The target is a probable D-glycero-D-manno-heptose-1,7-bisphosphate 7-phosphatase from Thermoplasma volcanium. The site is a largely helical patch with flanking loops, and the binder is an antibody Fv.

Target sequence: MKTLFIDRDGTINKDCPYCHNPSDLFIYPDAVDLLQRYQDDGFRIIIVTNQSGIGRGYFTESQFKEFSDFMNDKLKENGIVISAIYYCPHKPEDSCNCRKPETGLFSEVLEDYKVDIPSSIVVGDRNEIDGEFARRIKLPFRLLRH

Starting design: VH: QVQLQESGPGLVKPSETLSLTCTVSGFSLTGYSLHWVRQAPGKGLEWLGVIYIDRGTDYNTPFTSRLTISVDTSKNQFSLKLSSVTAADTAVYYCARFNKENKGHWGQGTLVTVSS VL: EIVLTQSPDFQSVTPKEKVTITCRASQSVVWSLHWYQQKPDQSPKLLIKHASILASGIPSRFSGSGSGTDFTLTINSLEAEDAATYYCQQFLSSPITFGQGTKLEIK

Predicted structure:
Amino acid sequence: MKTLFIDRDGTINKDCPYCHNPSDLFIYPDAVDLLQRYQDDGFRIIIVTNQSGIGRGYFTESQFKEFSDFMNDKLKENGIVISAIYYCPHKPEDSCNCRKPETGLFSEVLEDYKVDIPSSIVVGDRNEIDGEFARRIKLPFRLLRH
Amino acid sequence: QVQLQESGPGLVKPSETLSLTCTVSGFSLTGYSLHWVRQAPGKGLEWLGVIYIDRGTDYNTPFTSRLTISVDTSKNQFSLKLSSVTAADTAVYYCARFNKENKGHWGQGTLVTVSS
Amino acid sequence: EIVLTQSPDFQSVTPKEKVTITCRASQSVVWSLHWYQQKPDQSPKLLIKHASILASGIPSRFSGSGSGTDFTLTINSLEAEDAATYYCQQFLSSPITFGQGTKLEIK
Repeated sequence: MKTLFIDRDGTINKDCPYCHNPSDLFIYPDAVDLLQRYQDDGFRIIIVTNQSGIGRGYFTESQFKEFSDFMNDKLKENGIVISAIYYCPHKPEDSCNCRKPETGLFSEVLEDYKVDIPSSIVVGDRNEIDGEFARRIKLPFRLLRH
Repeated sequence: QVQLQESGPGLVKPSETLSLTCTVSGFSLTGYSLHWVRQAPGKGLEWLGVIYIDRGTDYNTPFTSRLTISVDTSKNQFSLKLSSVTAADTAVYYCARFNKENKGHWGQGTLVTVSS
Repeated sequence: EIVLTQSPDFQSVTPKEKVTITCRASQSVVWSLHWYQQKPDQSPKLLIKHASILASGIPSRFSGSGSGTDFTLTINSLEAEDAATYYCQQFLSSPITFGQGTKLEIK
């Protein structure tokens, strides 16, 4: 299935460093429009996100999942279905394989989903992180800035 | 406790269909991709195929015309059917959930012999 | 299809020696390579995931390194219980493939 790999913070929702409360959520209207267009064109939507706040101890994995469920419910009110969320919980100092632009989150998706790789795309708000991630996995990249 | 258990006939006649079931416990099938792997006696591991979380399938190239992998979530089971078997299909068959939570989970394996 | 070639096919080893097993991919698998141990009459057991991450419950004498096409499994001080067959596996692209295996026996 064609897959849209999309960043969360700064791309779908307004970036709020280490925020995890539902009251902090603001979803960009042009991100909603973009997601609807890709979904209507037959894409599965998968979020890939760096979440160093977990590794830093600013919030728990359970708090992240609660915020994620709330955001997914809000997107569903607009007819948008998020198939999955893949995240790196590590600090940059941990030198893991999964913090973008490292490709570990992409490898995890490939273990779980049948991805039509030649027809898939990456969307994000940062060329040096999301664009470089796309380059390393050899997918097209679309910048979405607000 | 995560467990996978293969079951099915240990003997299958040539040209017939090999049919195996993997019964799982300790996790929901809906959240995982599920694999079949086999090992002929004295040989290495051979990946047969996968059924993904979205229930798409991929089969290893030699098996694309003979292999079907399916899931029955109401029974916590997933299945393998391999048609038109020959003696070359004699192997230990494993079901597996790969590489989640720094653990792989494999069934015990079941020997299937293809013989007249 | 990505072919994985292990070396050596077989090695006779003495306890406490350092053992190195290699896996070469026919094209880059980036970090999407796993190592398994299989003892006689047992299921394969995950040792290393994503080239270098030690699986739960695996002794620290095991380590993995490499990326792209060249990967190494190292047993730093071999124990008698490490006599087994070792397989590499790639997950980057379908079909998923295993190396041919490396059998370690105790002298």

All structures and outcomes here are computed rather than measured, so read every effect on binding as a prediction. Numbering runs sequentially along each chain. Binder residues are marked heavy or light, and all others belong to the target.

In the starting model, heavy Tyr52, Ile53 and Asp54 lie along the target's Asp112, Tyr113 and Lys114. Heavy Asp54, Asp58 and Lys100 form salt bridges with Arg44, Lys114 and Asp112 respectively, while the light chain meets Asn97, Ser107 and Glu111.

Round 1 changes heavy Asp58 to Tyr, light Val30 to Thr and light Phe91 to Arg, and the predicted call is slightly reduced binding. The antibody sits differently on the target. Heavy position 58 loses its salt bridge to Lys114, light Thr30 lands against Tyr87 and Pro89, and light Arg91 pairs with Asp112 instead of resting on Glu111. The new contacts apparently fall short of replacing the old, and the starting design remains the current lead.

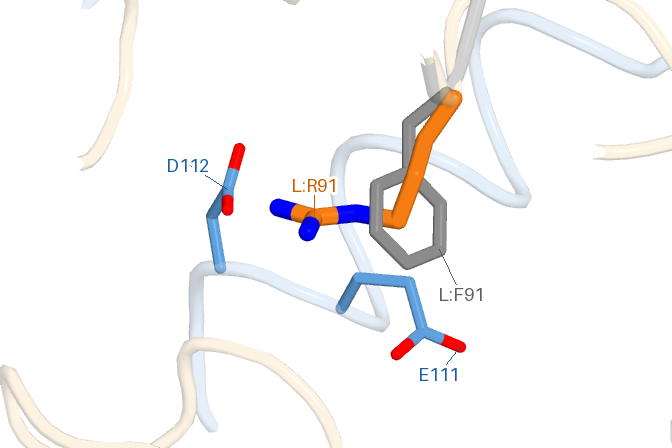
Light Phe91 to Arg beside target Glu111 and Asp112, with the old binder laid onto the new pose, the old side chain gray, the new one orange and target residues blue. These views use one predicted model apiece and draw its polar contacts as dashes; the text counts only contacts that most of the models share.

Following heavy Ile53 to Trp, heavy Thr57 to Trp and light Trp31 to His in round 2, predicted binding is greatly reduced. The original residues touch Asp112 and Tyr113, Lys114, and Asn97 respectively, but the variant cannot be placed reliably. Two bulky rings may overcrowd heavy CDR-H2, though there are no dependable contacts to confirm this.

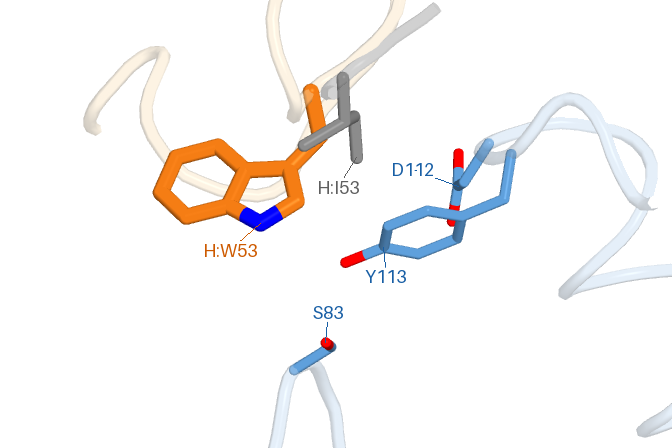
Heavy Ile53 to Trp, with target Ser83, Asp112 and Tyr113.

Engineered into the current lead in round 3, heavy Lys100 to Tyr and light Leu92 to Trp are expected to preserve binding. Heavy position 100 gives up its salt bridge to Asp112, but heavy Arg97 takes over that pairing, and light Trp92 settles against Phe106 and Ile137. Gains and losses plausibly cancel, and neither substitution is kept.

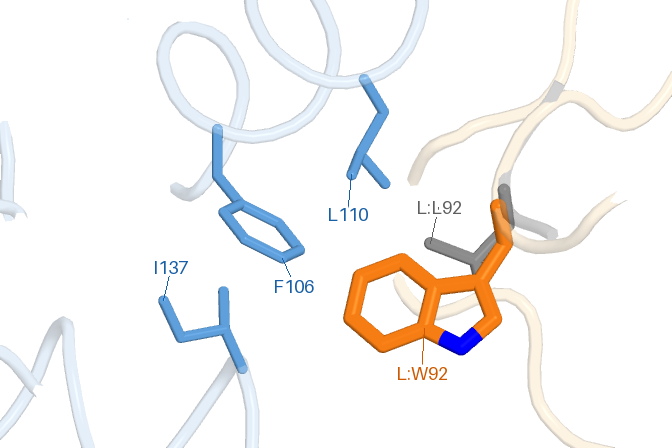
Light Leu92 to Trp, with target Phe106, Leu110 and Ile137.

My read on round 4, heavy Gly56 to Asp with light Trp31 to Ser, is a large gain in predicted affinity. Heavy Asp56 brushes Lys114, bringing a complementary charge where glycine had no stable contact. Light position 31 leaves Asn97 and only grazes Thr103 and Ser107. Elsewhere, heavy Ser33 gains a hydrogen bond to the Asp112 backbone, heavy Asn99 gains one to Glu111, and light Val30 meets Ile137. Removing the large ring may let the antibody seat better, but the two substitutions cannot be judged separately. Both enter the current lead.

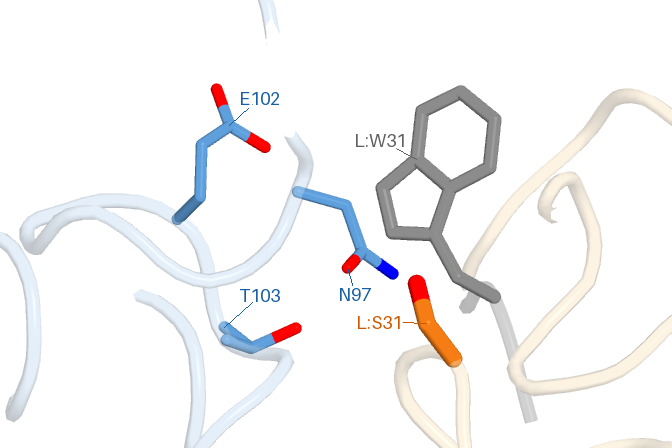
Light Trp31 to Ser, with target Asn97, Glu102 and Thr103.

When light Phe91 to Tyr is applied in round 5, modelled binding weakens. Phenylalanine lies against Ser107, Leu110 and Glu111, whereas tyrosine loses Leu110, and the hydrogen bonds from heavy Asn99 and light His50 to Glu111 disappear. The added hydroxyl probably fits poorly in this partly nonpolar spot.

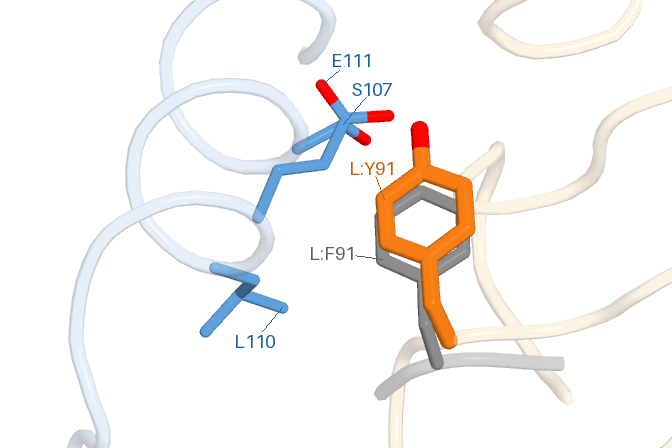
Light Phe91 to Tyr, with target Ser107, Leu110 and Glu111.

Round 6 changes light Ser32 to Gln, and the prediction is reduced binding. Either side chain hydrogen-bonds to Ser107, but with glutamine the heavy chain's contacts rearrange, and heavy Asn99 loses its bond to Glu111. The longer side chain may keep its partner only by shifting the surrounding interface.

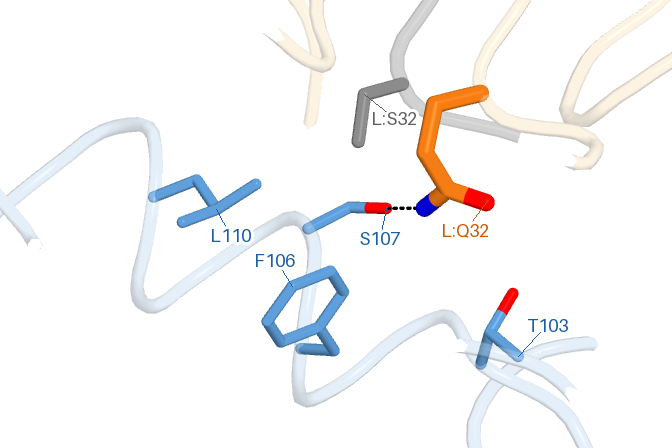
Light Ser32 to Gln, with target Thr103, Phe106, Ser107 and Leu110.

Following heavy Asn99 to Pro in round 7, computed binding is slightly enhanced. Asparagine both presses against Glu111 and hydrogen-bonds to it, while proline hardly reaches it, so the contacts do not explain the gain. Proline restricts the backbone and might steady CDR-H3. It joins the current lead.

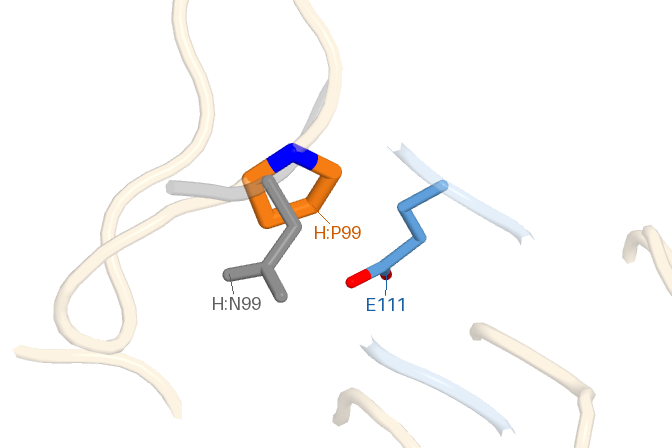
Heavy Asn99 to Pro, with target Glu111.

Built into the current lead in round 8, light Ser28 to Trp leaves predicted binding about the same. The ring rests on Lys138, which serine only skims, while heavy Ser33 loses its bond to the Asp112 backbone. Extra contact here seems to buy little, and serine stays.

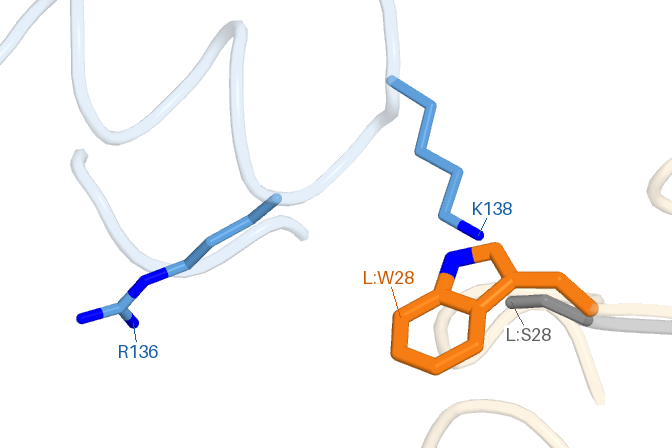
Light Ser28 to Trp, with target Arg136 and Lys138.

For round 9, heavy Ser33 to Ala with heavy Ile53 to Ala, my read is a loss in predicted affinity. Heavy Ala33 lacks the hydroxyl that bonded to the backbone of Glu111 and Asp112. Heavy Ala53 keeps its main-chain hydrogen bond with Asp112 but loses the packing against Asp112 and Tyr113, and heavy Tyr52 and Asp54 lose packing too. Either substitution could be responsible.

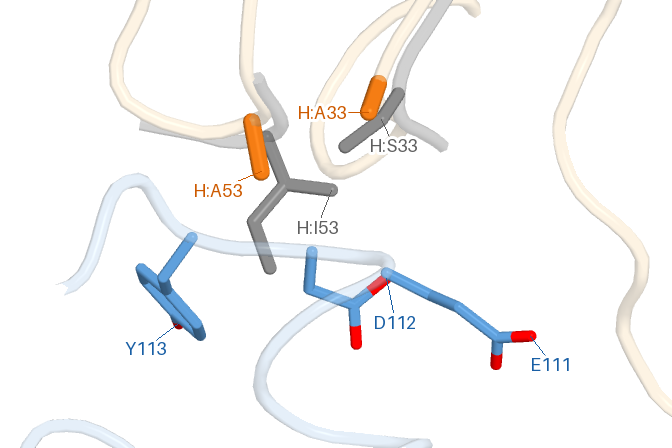
Heavy Ile53 to Ala and heavy Ser33 to Ala, with target Glu111, Asp112 and Tyr113.

When round 10 applies heavy Ser33 to Ala, heavy Phe98 to Ser and light Ser32 to Ala, binding is expected to strengthen slightly. The two original serines give up their hydrogen bonds, including the light chain's bond to Ser107. The phenyl ring leaves Glu111, and heavy Pro99 now packs there, so smaller side chains may allow a closer fit. All three are carried forward. Since heavy Ala33 is tolerated here, trimming heavy Ile53 becomes the likelier cause of the previous loss.

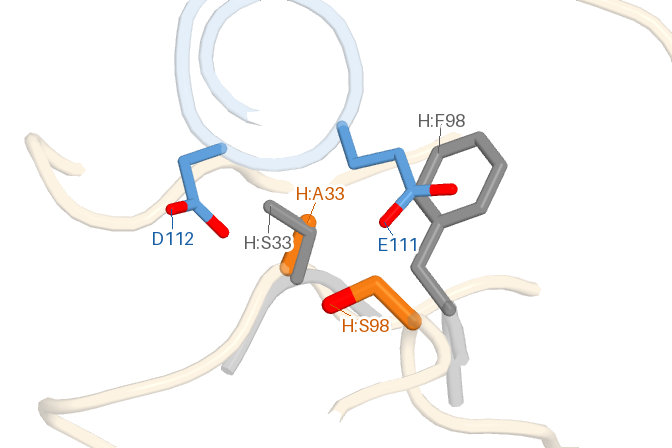
Heavy Ser33 to Ala and heavy Phe98 to Ser, with target Glu111 and Asp112.

Round 11 brings heavy Glu101 to Gln, heavy Gly104 to Ser and light Ala32 to Val, and the predicted call is no real change. Neither heavy position engages the target consistently, before or after. Light Val32 adds packing against Phe106 and Leu110, perhaps offset by light Val30 losing its packing on Thr103 and light His50 its packing on Glu111. The current lead stands.

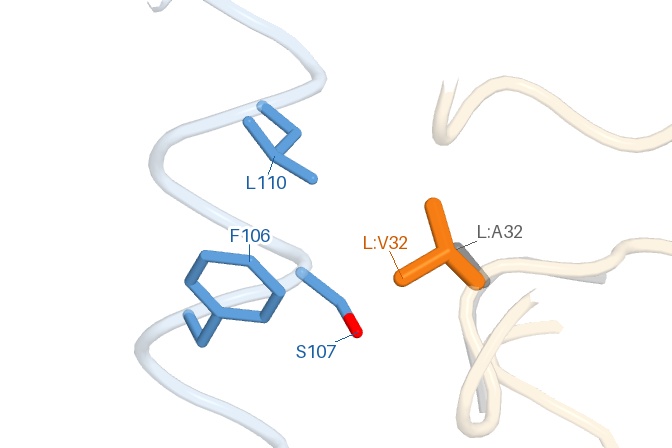
Light Ala32 to Val, with target Phe106, Ser107 and Leu110.

Following heavy Ile53 to Asn in round 12, modelled binding is essentially unaltered. Asparagine retains the main-chain bond and packing with Asp112 and adds another hydrogen bond to it. Polar groups must shed water to pair, which may cancel the benefit, and isoleucine stays.

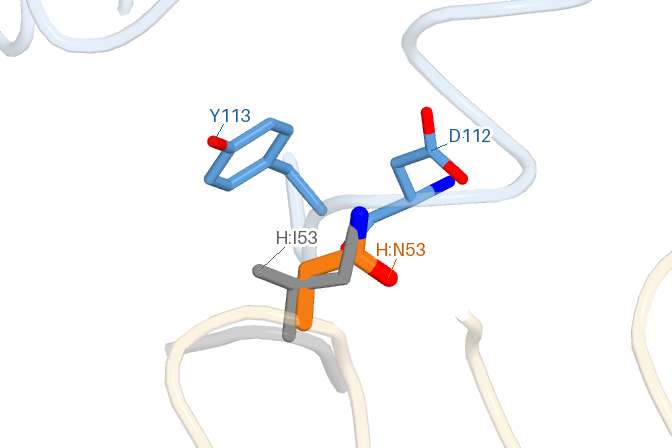
Heavy Ile53 to Asn, with target Asp112 and Tyr113.

Placed in the current lead in round 13, heavy Ile53 to Arg is predicted to preserve binding. Arginine keeps the same main-chain bond and packing, and adds a salt bridge to Asp112. What these side chains share seems to matter more than their charge. Arginine is not adopted.

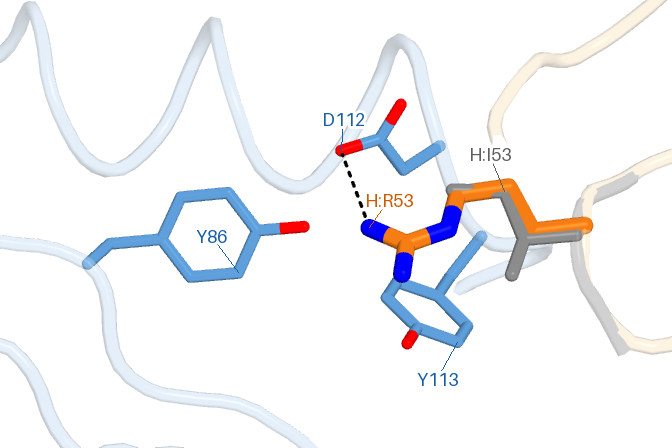
Heavy Ile53 to Arg, with target Tyr86, Asp112 and Tyr113.

My read on round 14, heavy Ile53 to Tyr with light Ile53 to Met, is a loss in computed affinity. Heavy Tyr53 holds the main-chain bond but packs against Tyr113 instead of Asp112, and heavy Asp54 loses its contact with Tyr113. Light Met53 rests on Asn97 as isoleucine did. The contacts cast more suspicion on the tyrosine, although it is not tested alone.

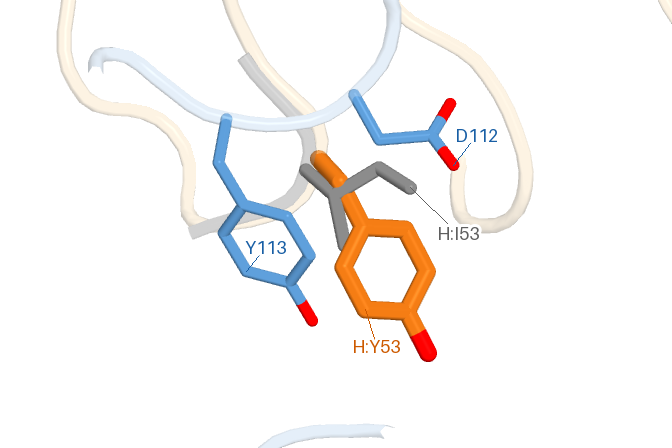
Heavy Ile53 to Tyr, with target Asp112 and Tyr113.

When light Ser28 to Tyr is applied in round 15, binding is expected to persist about unchanged. Tyrosine reaches farther than serine, leaning on Lys138 and hydrogen-bonding to the Arg136 backbone, but the salt bridge from heavy Asp58 to Lys114 is lost. This looks like an even trade, and it is not kept.

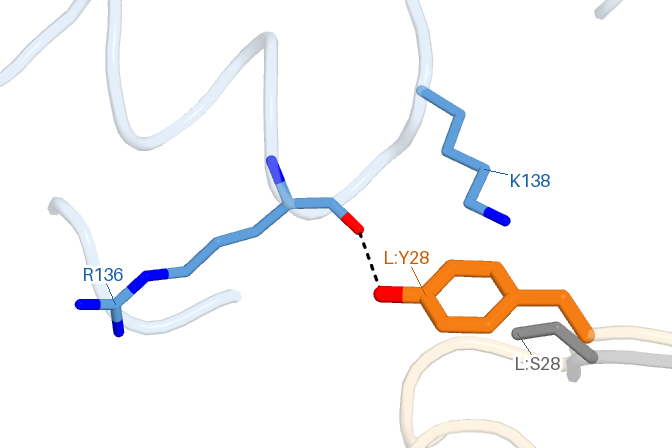
Light Ser28 to Tyr, with target Arg136 and Lys138.

Round 16 changes heavy Lys100 to His and light Ser31 to Asp, and the prediction is slightly reduced binding. Histidine, usually uncharged, replaces the salt bridge to Asp112 with a hydrogen bond. Light Asp31 turns glancing contacts with Thr103 and Ser107 into hydrogen bonds, but light Val30 parts from Ile137 and light Leu92 from Phe106. The new bonds may not repay the lost charge pairing and nonpolar contact.

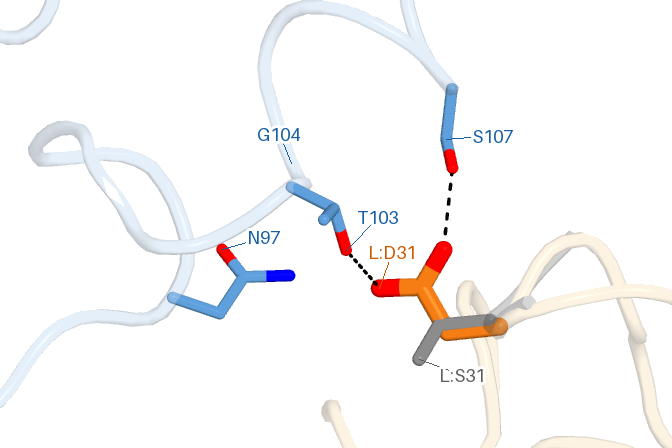
Light Ser31 to Asp, with target Asn97, Thr103, Gly104 and Ser107.

The best design overall is the lead from round 10, predicted to bind far better than the start. It carries heavy Ser33 to Ala, Gly56 to Asp, Phe98 to Ser and Asn99 to Pro, together with light Trp31 to Ser and Ser32 to Ala.

Final design: VH: QVQLQESGPGLVKPSETLSLTCTVSGFSLTGYALHWVRQAPGKGLEWLGVIYIDRDTDYNTPFTSRLTISVDTSKNQFSLKLSSVTAADTAVYYCARSPKENKGHWGQGTLVTVSS VL: EIVLTQSPDFQSVTPKEKVTITCRASQSVVSALHWYQQKPDQSPKLLIKHASILASGIPSRFSGSGSGTDFTLTINSLEAEDAATYYCQQFLSSPITFGQGTKLEIK

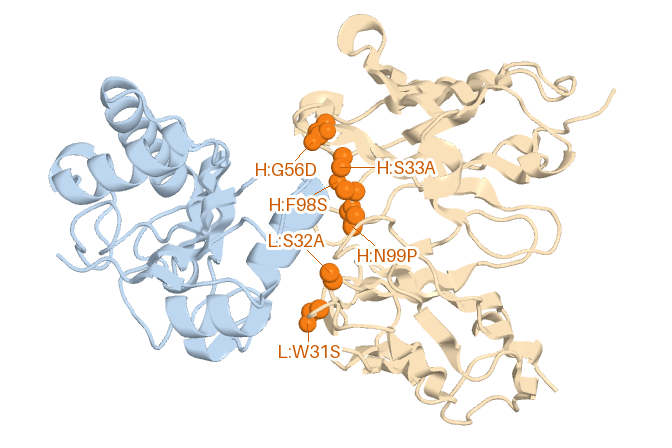
The whole final complex, with the target pale blue, the binder pale orange and side chains that differ from the start as orange spheres.

The predictions favor a binder that surrounds the target's Glu111 to Lys114 stretch and complements the site's charges: heavy Asp54 by Arg44, heavy Asp56 and Asp58 by Lys114, and heavy Lys100 by Asp112. Heavy Tyr52 supplies aromatic packing, while heavy position 53 does best with a main-chain bond and side-chain contact to Asp112, which Ile, Asn and Arg all provide. Light His34 and His50 hydrogen-bond to Glu111, and nonpolar light Val30, Phe91 and Leu92 cover the surface around Ile137, Leu110 and Phe106.

The models also favor proline at heavy 99 and compact residues at light 31 and 32 and heavy 33 and 98, though that preference rests mostly on combined substitutions. They disfavor Tyr at light 91, Gln at light 32 and, less certainly, alanine or large aromatics at heavy 53. An added contact should always be weighed against what it displaces elsewhere.